# A nanobody at the helix and strand edge of a YraN family protein

The surface this nanobody covers, on a YraN family protein from Oceanospirillum, comprises a helix bearing charged and hydrophobic side chains, an exposed strand edge and the C-terminal tail. The nanobody's CDR3 loop lies along the strand, while its framework and other loops help cover the helix. All structures and outcomes here are computed, not measured.

Target: MTSPTQKAGYKAEDEAESYLISHGLTALERNVHFKTGELDLIMQDRDTLVFVEVRYRKNKRFGSPAETVTRSKQEKLIRSALLYCQKNNITSPWRIDVVAINDNPNSVAREISWIPSAVTA

Starting binder: QVQLQESGGGLVQPGGSLRLSCAASGSISSLLLMGWYRQAPGKQREQVATILKDGRLTYADSVKGRFTISRDNAKNTVYLQMNSLKPEDTAVYYCNALKEIRPGFYLLSWGQGTQVTVSS

Each variant is made from the running best, and its changes are carried forward only if predicted binding improves. Numbering is sequential along each chain, with no antibody scheme applied.

## The helix face and the approach to the strand

The first variant is L52->M + L107->I. Binder L52, in CDR2, grazes target R79, while L107 in CDR3 rests on target S92 and P93. The variant is predicted to associate more readily than the starting design and becomes the running best. M52 settles against target R79, which also gains a hydrogen bond from binder T50, and I107 keeps the loop contacts. Flexible methionine may fit better along arginine's hydrocarbon stem, though neither change is isolated.

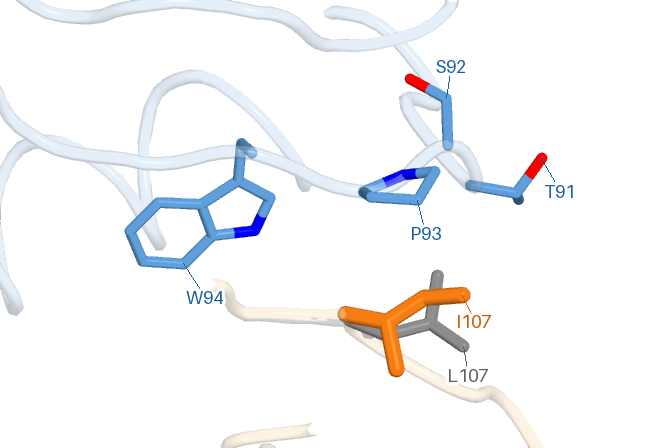
L107->I beside target S92 and P93, with the old side chain gray, the new one orange and target residues blue. Throughout, dashed lines are the polar contacts of just the one model drawn; some don't hold up in repeat predictions, and the text doesn't count them.

F105->S + L108->I alters CDR3, where F105 lies against target T48, R95 and S117, and L108 against target L82. Relative to the running best, the pair makes a far poorer predicted binder. No reliable complex emerges. Lost aromatic surface or an awkwardly branched isoleucine could be responsible.

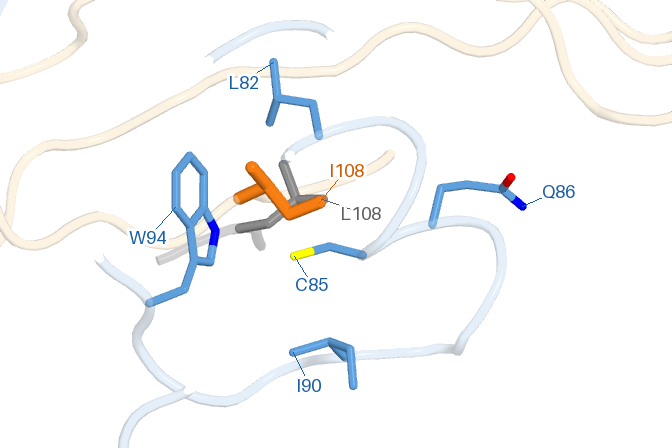
L108->I near target L82, C85 and Q86.

R56->H + E100->F + G104->Q replaces a CDR2 arginine salt-bridged to target E75, along with two CDR3 residues that brush the target's tail. The variant shows a large predicted loss of affinity, and its placement is uncertain. Mostly neutral histidine would weaken the salt bridge, and the larger CDR3 side chains may crowd the tail.

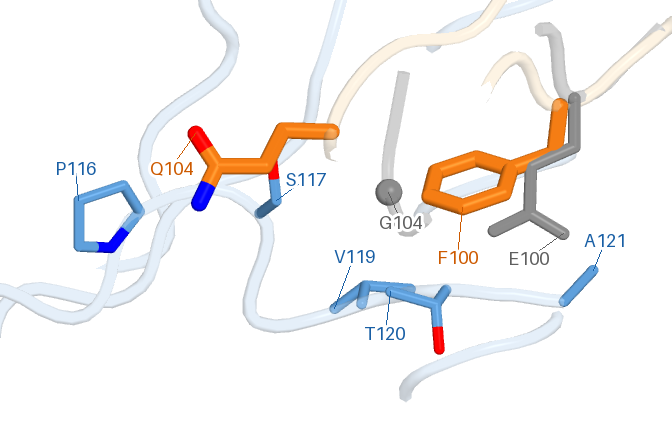
G104->Q and E100->F near target S117, V119, T120 and A121.

In L33->F + E100->L, the original CDR1 leucine contacts target L82, and the glutamate skims target T120 and A121. We'd expect binding to be weaker than the running best's. F33 still meets L82, but L100 finds no lasting partner, and binder Q47 and T50 lose contacts with target L83 and R79. The ring may shift the binder on the helix.

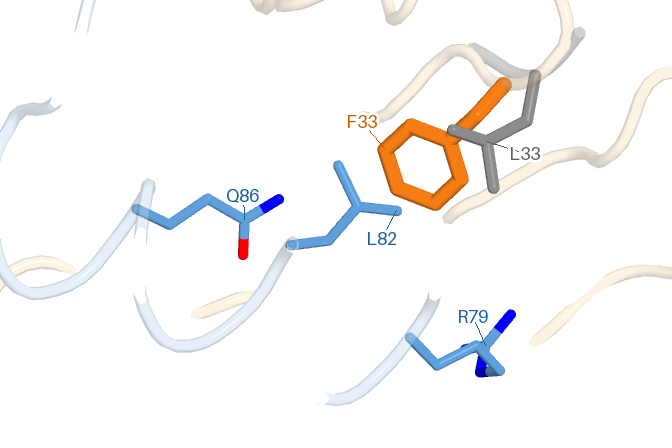
L33->F beside target R79, L82 and Q86.

## The strand edge

F105->K + Y106->F changes the middle of CDR3. F105 covers target T48, R95 and S117; Y106 lies against target W94, pairs with its backbone and hydrogen-bonds to the tail backbone at V119 and A121. The variant is predicted to associate about as readily as the running best, which stays. It docks differently, however, with K105 on target A109 and E111, and F106 on target E15, R110 and I112. The tie therefore says little about phenylalanine at the original site.

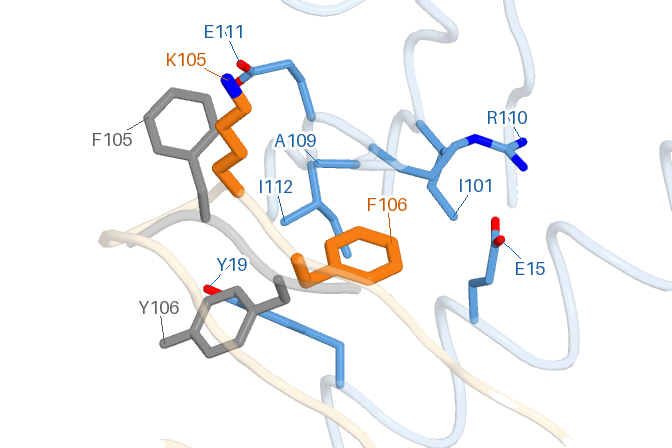
Y106->F and F105->K near target E15, A109, R110, E111 and I112, with the old binder laid onto the new pose.

F105->M + Y106->R replaces the same rings beside target R95 and W94. This makes the nanobody a much poorer binder in the prediction, with no well-defined pose. Flexible chains, one of them charged, probably substitute badly for the flat aromatic surfaces.

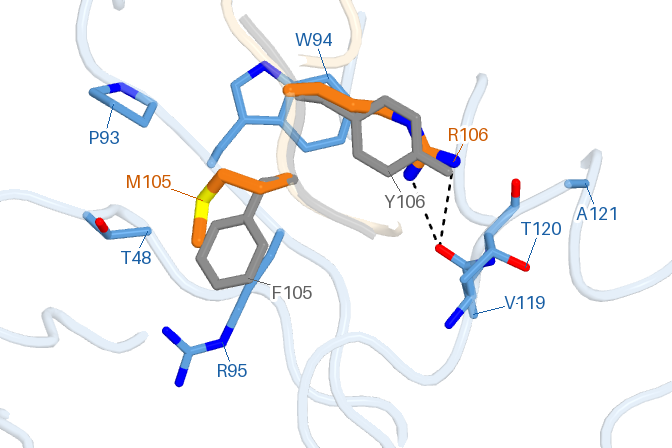
Y106->R and F105->M near target T48, W94 and R95.

E100->R + Y106->W + I107->V involves a light contact with the target's tail, the tyrosine on target W94, and the isoleucine on target S92 and P93. Computed affinity falls sharply, and the binder cannot be placed with confidence. Tryptophan is bulkier than tyrosine and lacks its hydroxyl, which may matter, but the other changes could contribute.

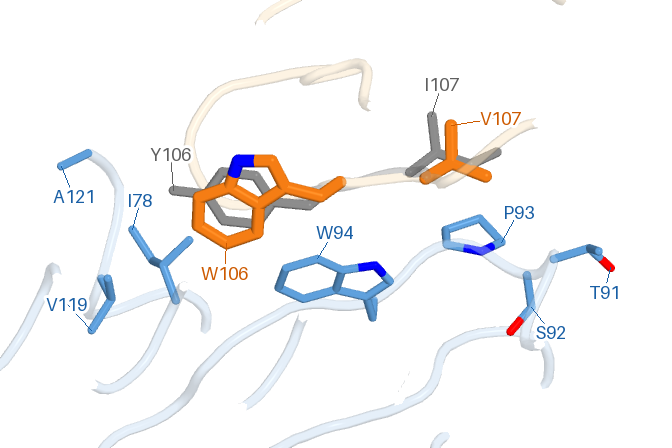
Y106->W and I107->V near target P93, W94, V119 and A121.

## Between the tail and the helix

L32->I + I107->L swaps isomers at a CDR1 contact with target A121 and the CDR3 contact with target S92 and P93. We'd expect stronger binding than the running best's, and both changes are kept. Each position retains its partners, while binder L108 now also reaches target C85. A subtle improvement in fit is plausible, but the contacts explain little.

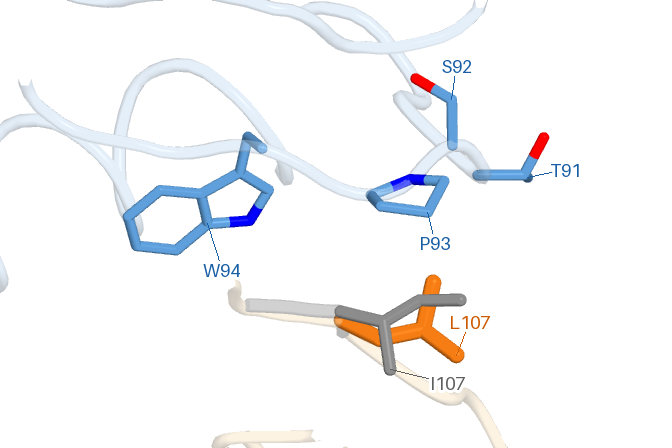
I107->L beside target S92 and P93.

G104->N + F105->T + L108->A changes a glycine hovering near the target's strand and tail, the ring on target T48, R95 and S117, and the leucine on target L82 and C85. The variant is predicted to associate more readily and becomes the running best. N104 fits against target S117, V119 and T120, hydrogen-bonding to T120 and the S117 backbone. T105 and A108 touch only lightly, while framework Y37, R45 and Q47 gain packing on target L83, Q86 and R79. Smaller side chains may let the binder reseat on the helix as asparagine engages the tail.

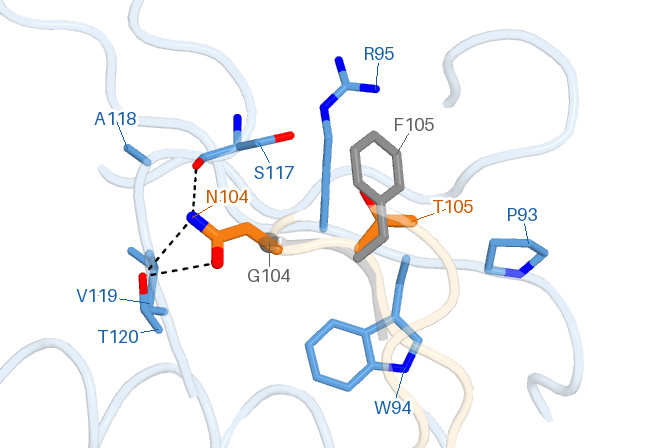
G104->N and F105->T near target R95, S117, V119 and T120.

L98->Y + T105->A + A108->N replaces a CDR3 leucine resting on target W94 and small residues skimming the strand and helix. Relative to the running best, it makes a far poorer predicted binder, with no dependable docking. Larger, more polar groups at 98 and 108 may suit the hydrophobic patch around target L82 and W94 badly.

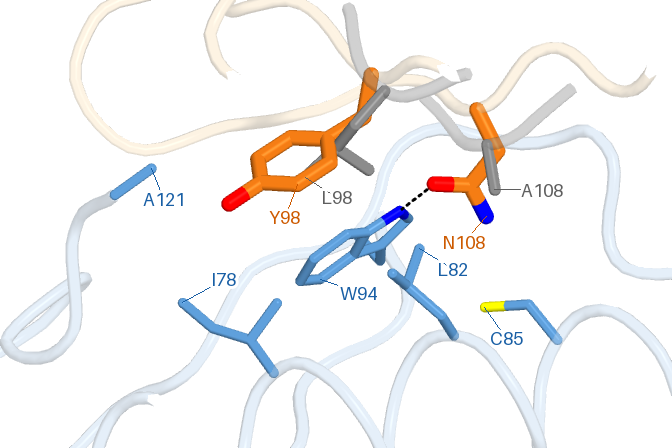
L98->Y and A108->N near target L82, C85 and W94.

I32->L + A108->L restores two leucines, where I32 grazes target A121 and A108 grazes target L82, C85 and W94. The variant shows a large loss of modelled affinity. L108 presses on L82 again, but binder Y37 and Q47 lose their packing on target L83 and R79, and binder R102 loses its hydrogen bond to target T48. Bulk at 108 may undo the reseating, although position 32 could also matter.

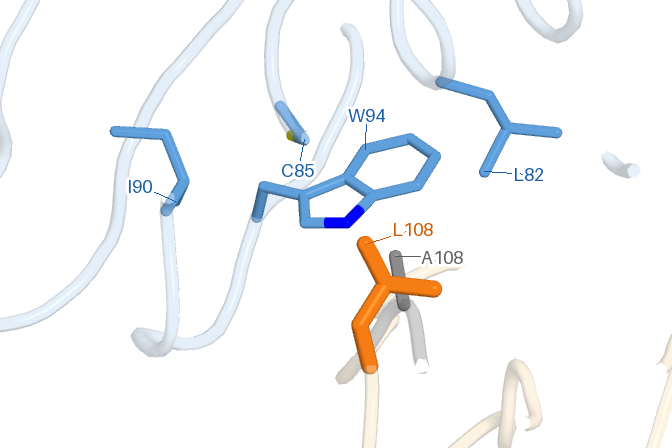
A108->L beside target L82, C85 and W94.

## The strand and its preceding loop

N96->V + L107->F changes a CDR3 asparagine just within reach of target L82 and the leucine on target S92 and P93. We'd expect binding on par with the running best's, so neither change is kept. V96 remains marginal, and F107 shifts to target T91 and S92. This loop seems open enough to accommodate a ring.

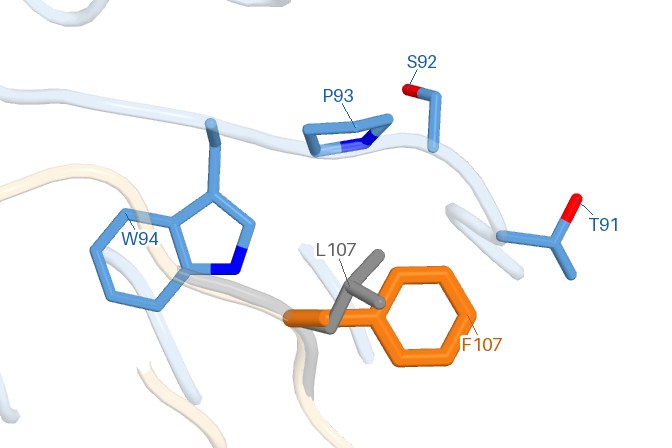
L107->F beside target T91, S92 and P93.

I32->F + Y106->K replaces the isoleucine near target A121 and the tyrosine bridging target W94 and A121. The variant is predicted to associate far less readily, and no convincing complex forms. Lysine would put a charge where the ring lay, while phenylalanine may crowd the tail.

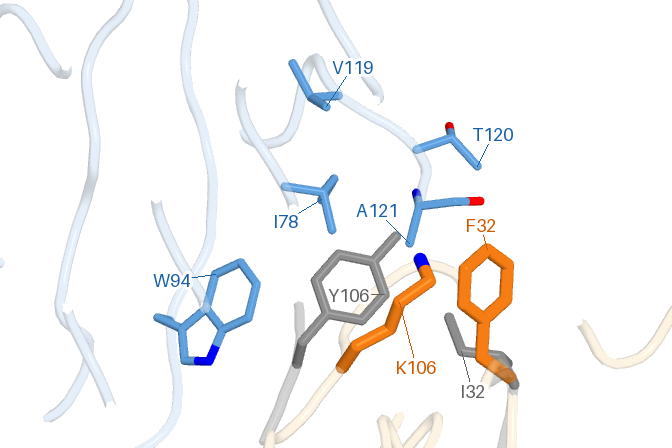
Y106->K and I32->F near target W94 and A121, with the variant laid onto the earlier design's pose.

R102->K + Y106->N + L107->F affects the CDR3 hydrogen bond to target T48, the same tyrosine bridge and the contact with target S92 and P93. Together they make a much poorer predicted binder. N106 keeps its backbone pairing and contact with W94 but loses A121, and K102 has no stable partner. Since F107 was tolerated earlier, the shorter side chains at 102 and 106 are the likelier causes.

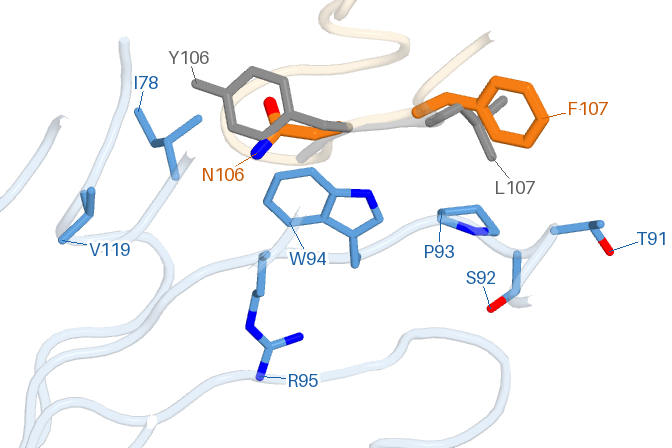
Y106->N and L107->F near target T91, S92 and W94.

## The tail and its neighbours

I32->L + N104->G alters the light contact with target A121 and removes the amide that engages target S117, V119 and T120. Compared with the running best, predicted affinity drops steeply. L32 lies against A121, while G104 only skims the target. Lost hydrogen bonds may contribute, but I32->L is also shared with an earlier large loss.

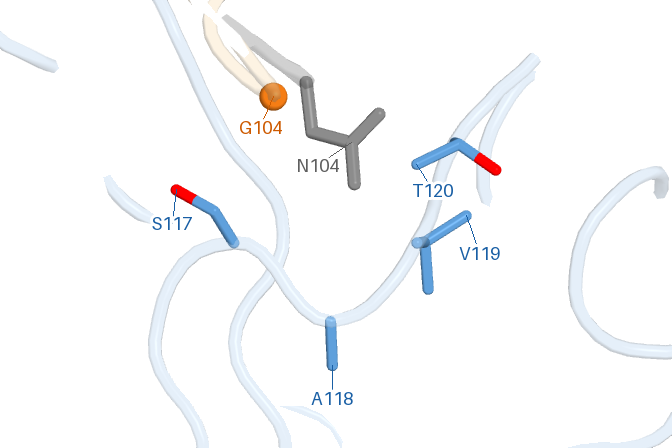
N104->G beside target S117, V119 and T120.

I32->P + M52->R + Y106->I changes two residues now at the fringe of target A121, plus the tyrosine on target W94 and A121. We'd expect far weaker binding, and the pose is unresolved. Losing the tyrosine is a plausible cause, as are proline's constraint on CDR1 and the added charge.

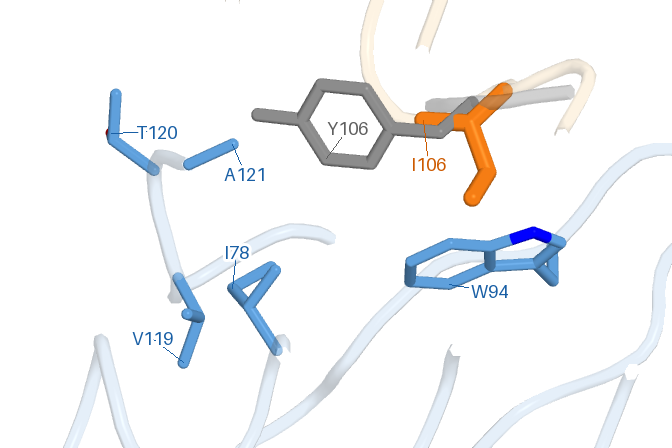
Y106->I near target W94 and A121, with the variant laid onto the earlier design's pose.

S30->G + A108->F replaces a CDR1 serine with no persistent target contact and the alanine near target L82, C85 and W94. The variant is predicted to associate much less readily, without a trustworthy binding mode. A ring at 108 probably needs more room than the helix leaves, though glycine may also loosen CDR1.

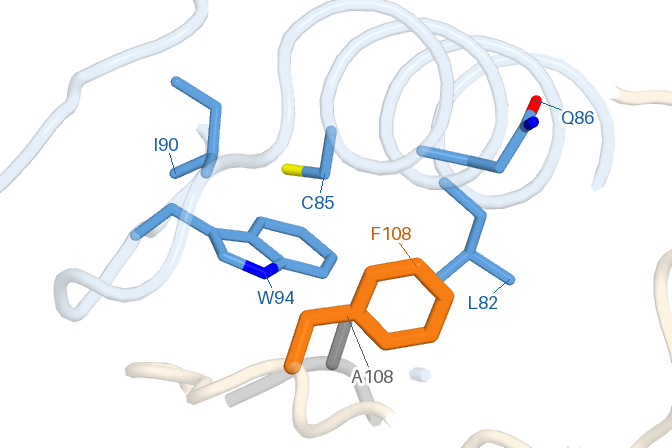
A108->F near target L82, C85 and W94.

N104->G + L107->T removes the asparagine on the target's tail and the leucine on target S92 and P93. The result is a roughly equivalent predicted binder, and the running best stands. G104 hydrogen-bonds through its backbone to target S117, and T107 contacts P93. Asparagine thus seems dispensable in this setting. Unless threonine compensates, that points to I32->L in the earlier glycine variant, an effect the contacts do not explain.

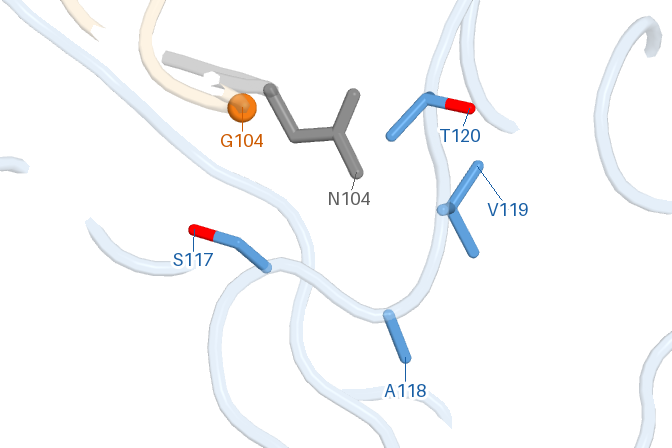
N104->G near target S117, A118, V119 and T120.

## The whole interface

The best design overall carries L32->I + L52->M + G104->N + F105->T + L108->A. It is predicted to bind far better than the start, with a confidently modelled interface.

Final binder: QVQLQESGGGLVQPGGSLRLSCAASGSISSLILMGWYRQAPGKQREQVATIMKDGRLTYADSVKGRFTISRDNAKNTVYLQMNSLKPEDTAVYYCNALKEIRPNTYLASWGQGTQVTVSS

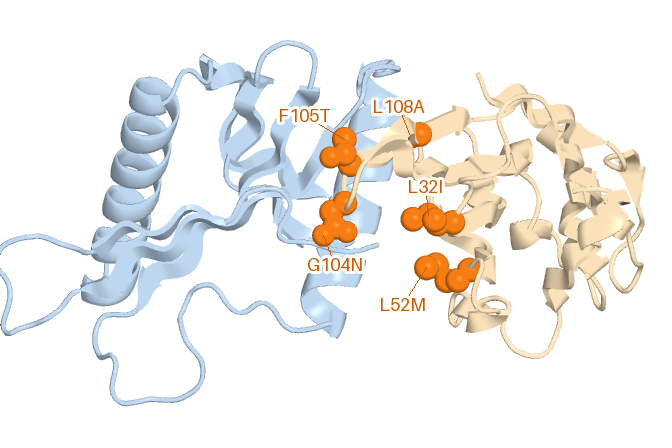
The final complex, with the target pale blue, the binder pale orange and side chains that differ from the start as orange spheres.

The predictions favor a CDR3 that pairs with the strand at target W94 and reaches the tail. Tyrosine at binder 106 does both, supported by hydrophobic L98 on target W94 and I101 on target P93. Every variant replacing it, always alongside other changes, is predicted to bind far worse or to dock differently.

Around this core, the predictions favor keeping binder R56 opposite target E75, R102 within hydrogen-bonding reach of target T48, and framework Y37, R45, Q47 and W110 against the helix. They lean toward isoleucine over leucine at binder 32 and, in the final arrangement, a small residue at 108. Asparagine at 104 adds hydrogen bonds to the tail but appears optional, 105 need not be aromatic, and 107 accepts several shapes.

The changes to avoid are replacing the tyrosine, adding bulk beside target L82 and removing the partnered arginines. Because every variant combines changes, each single-position preference remains an inference.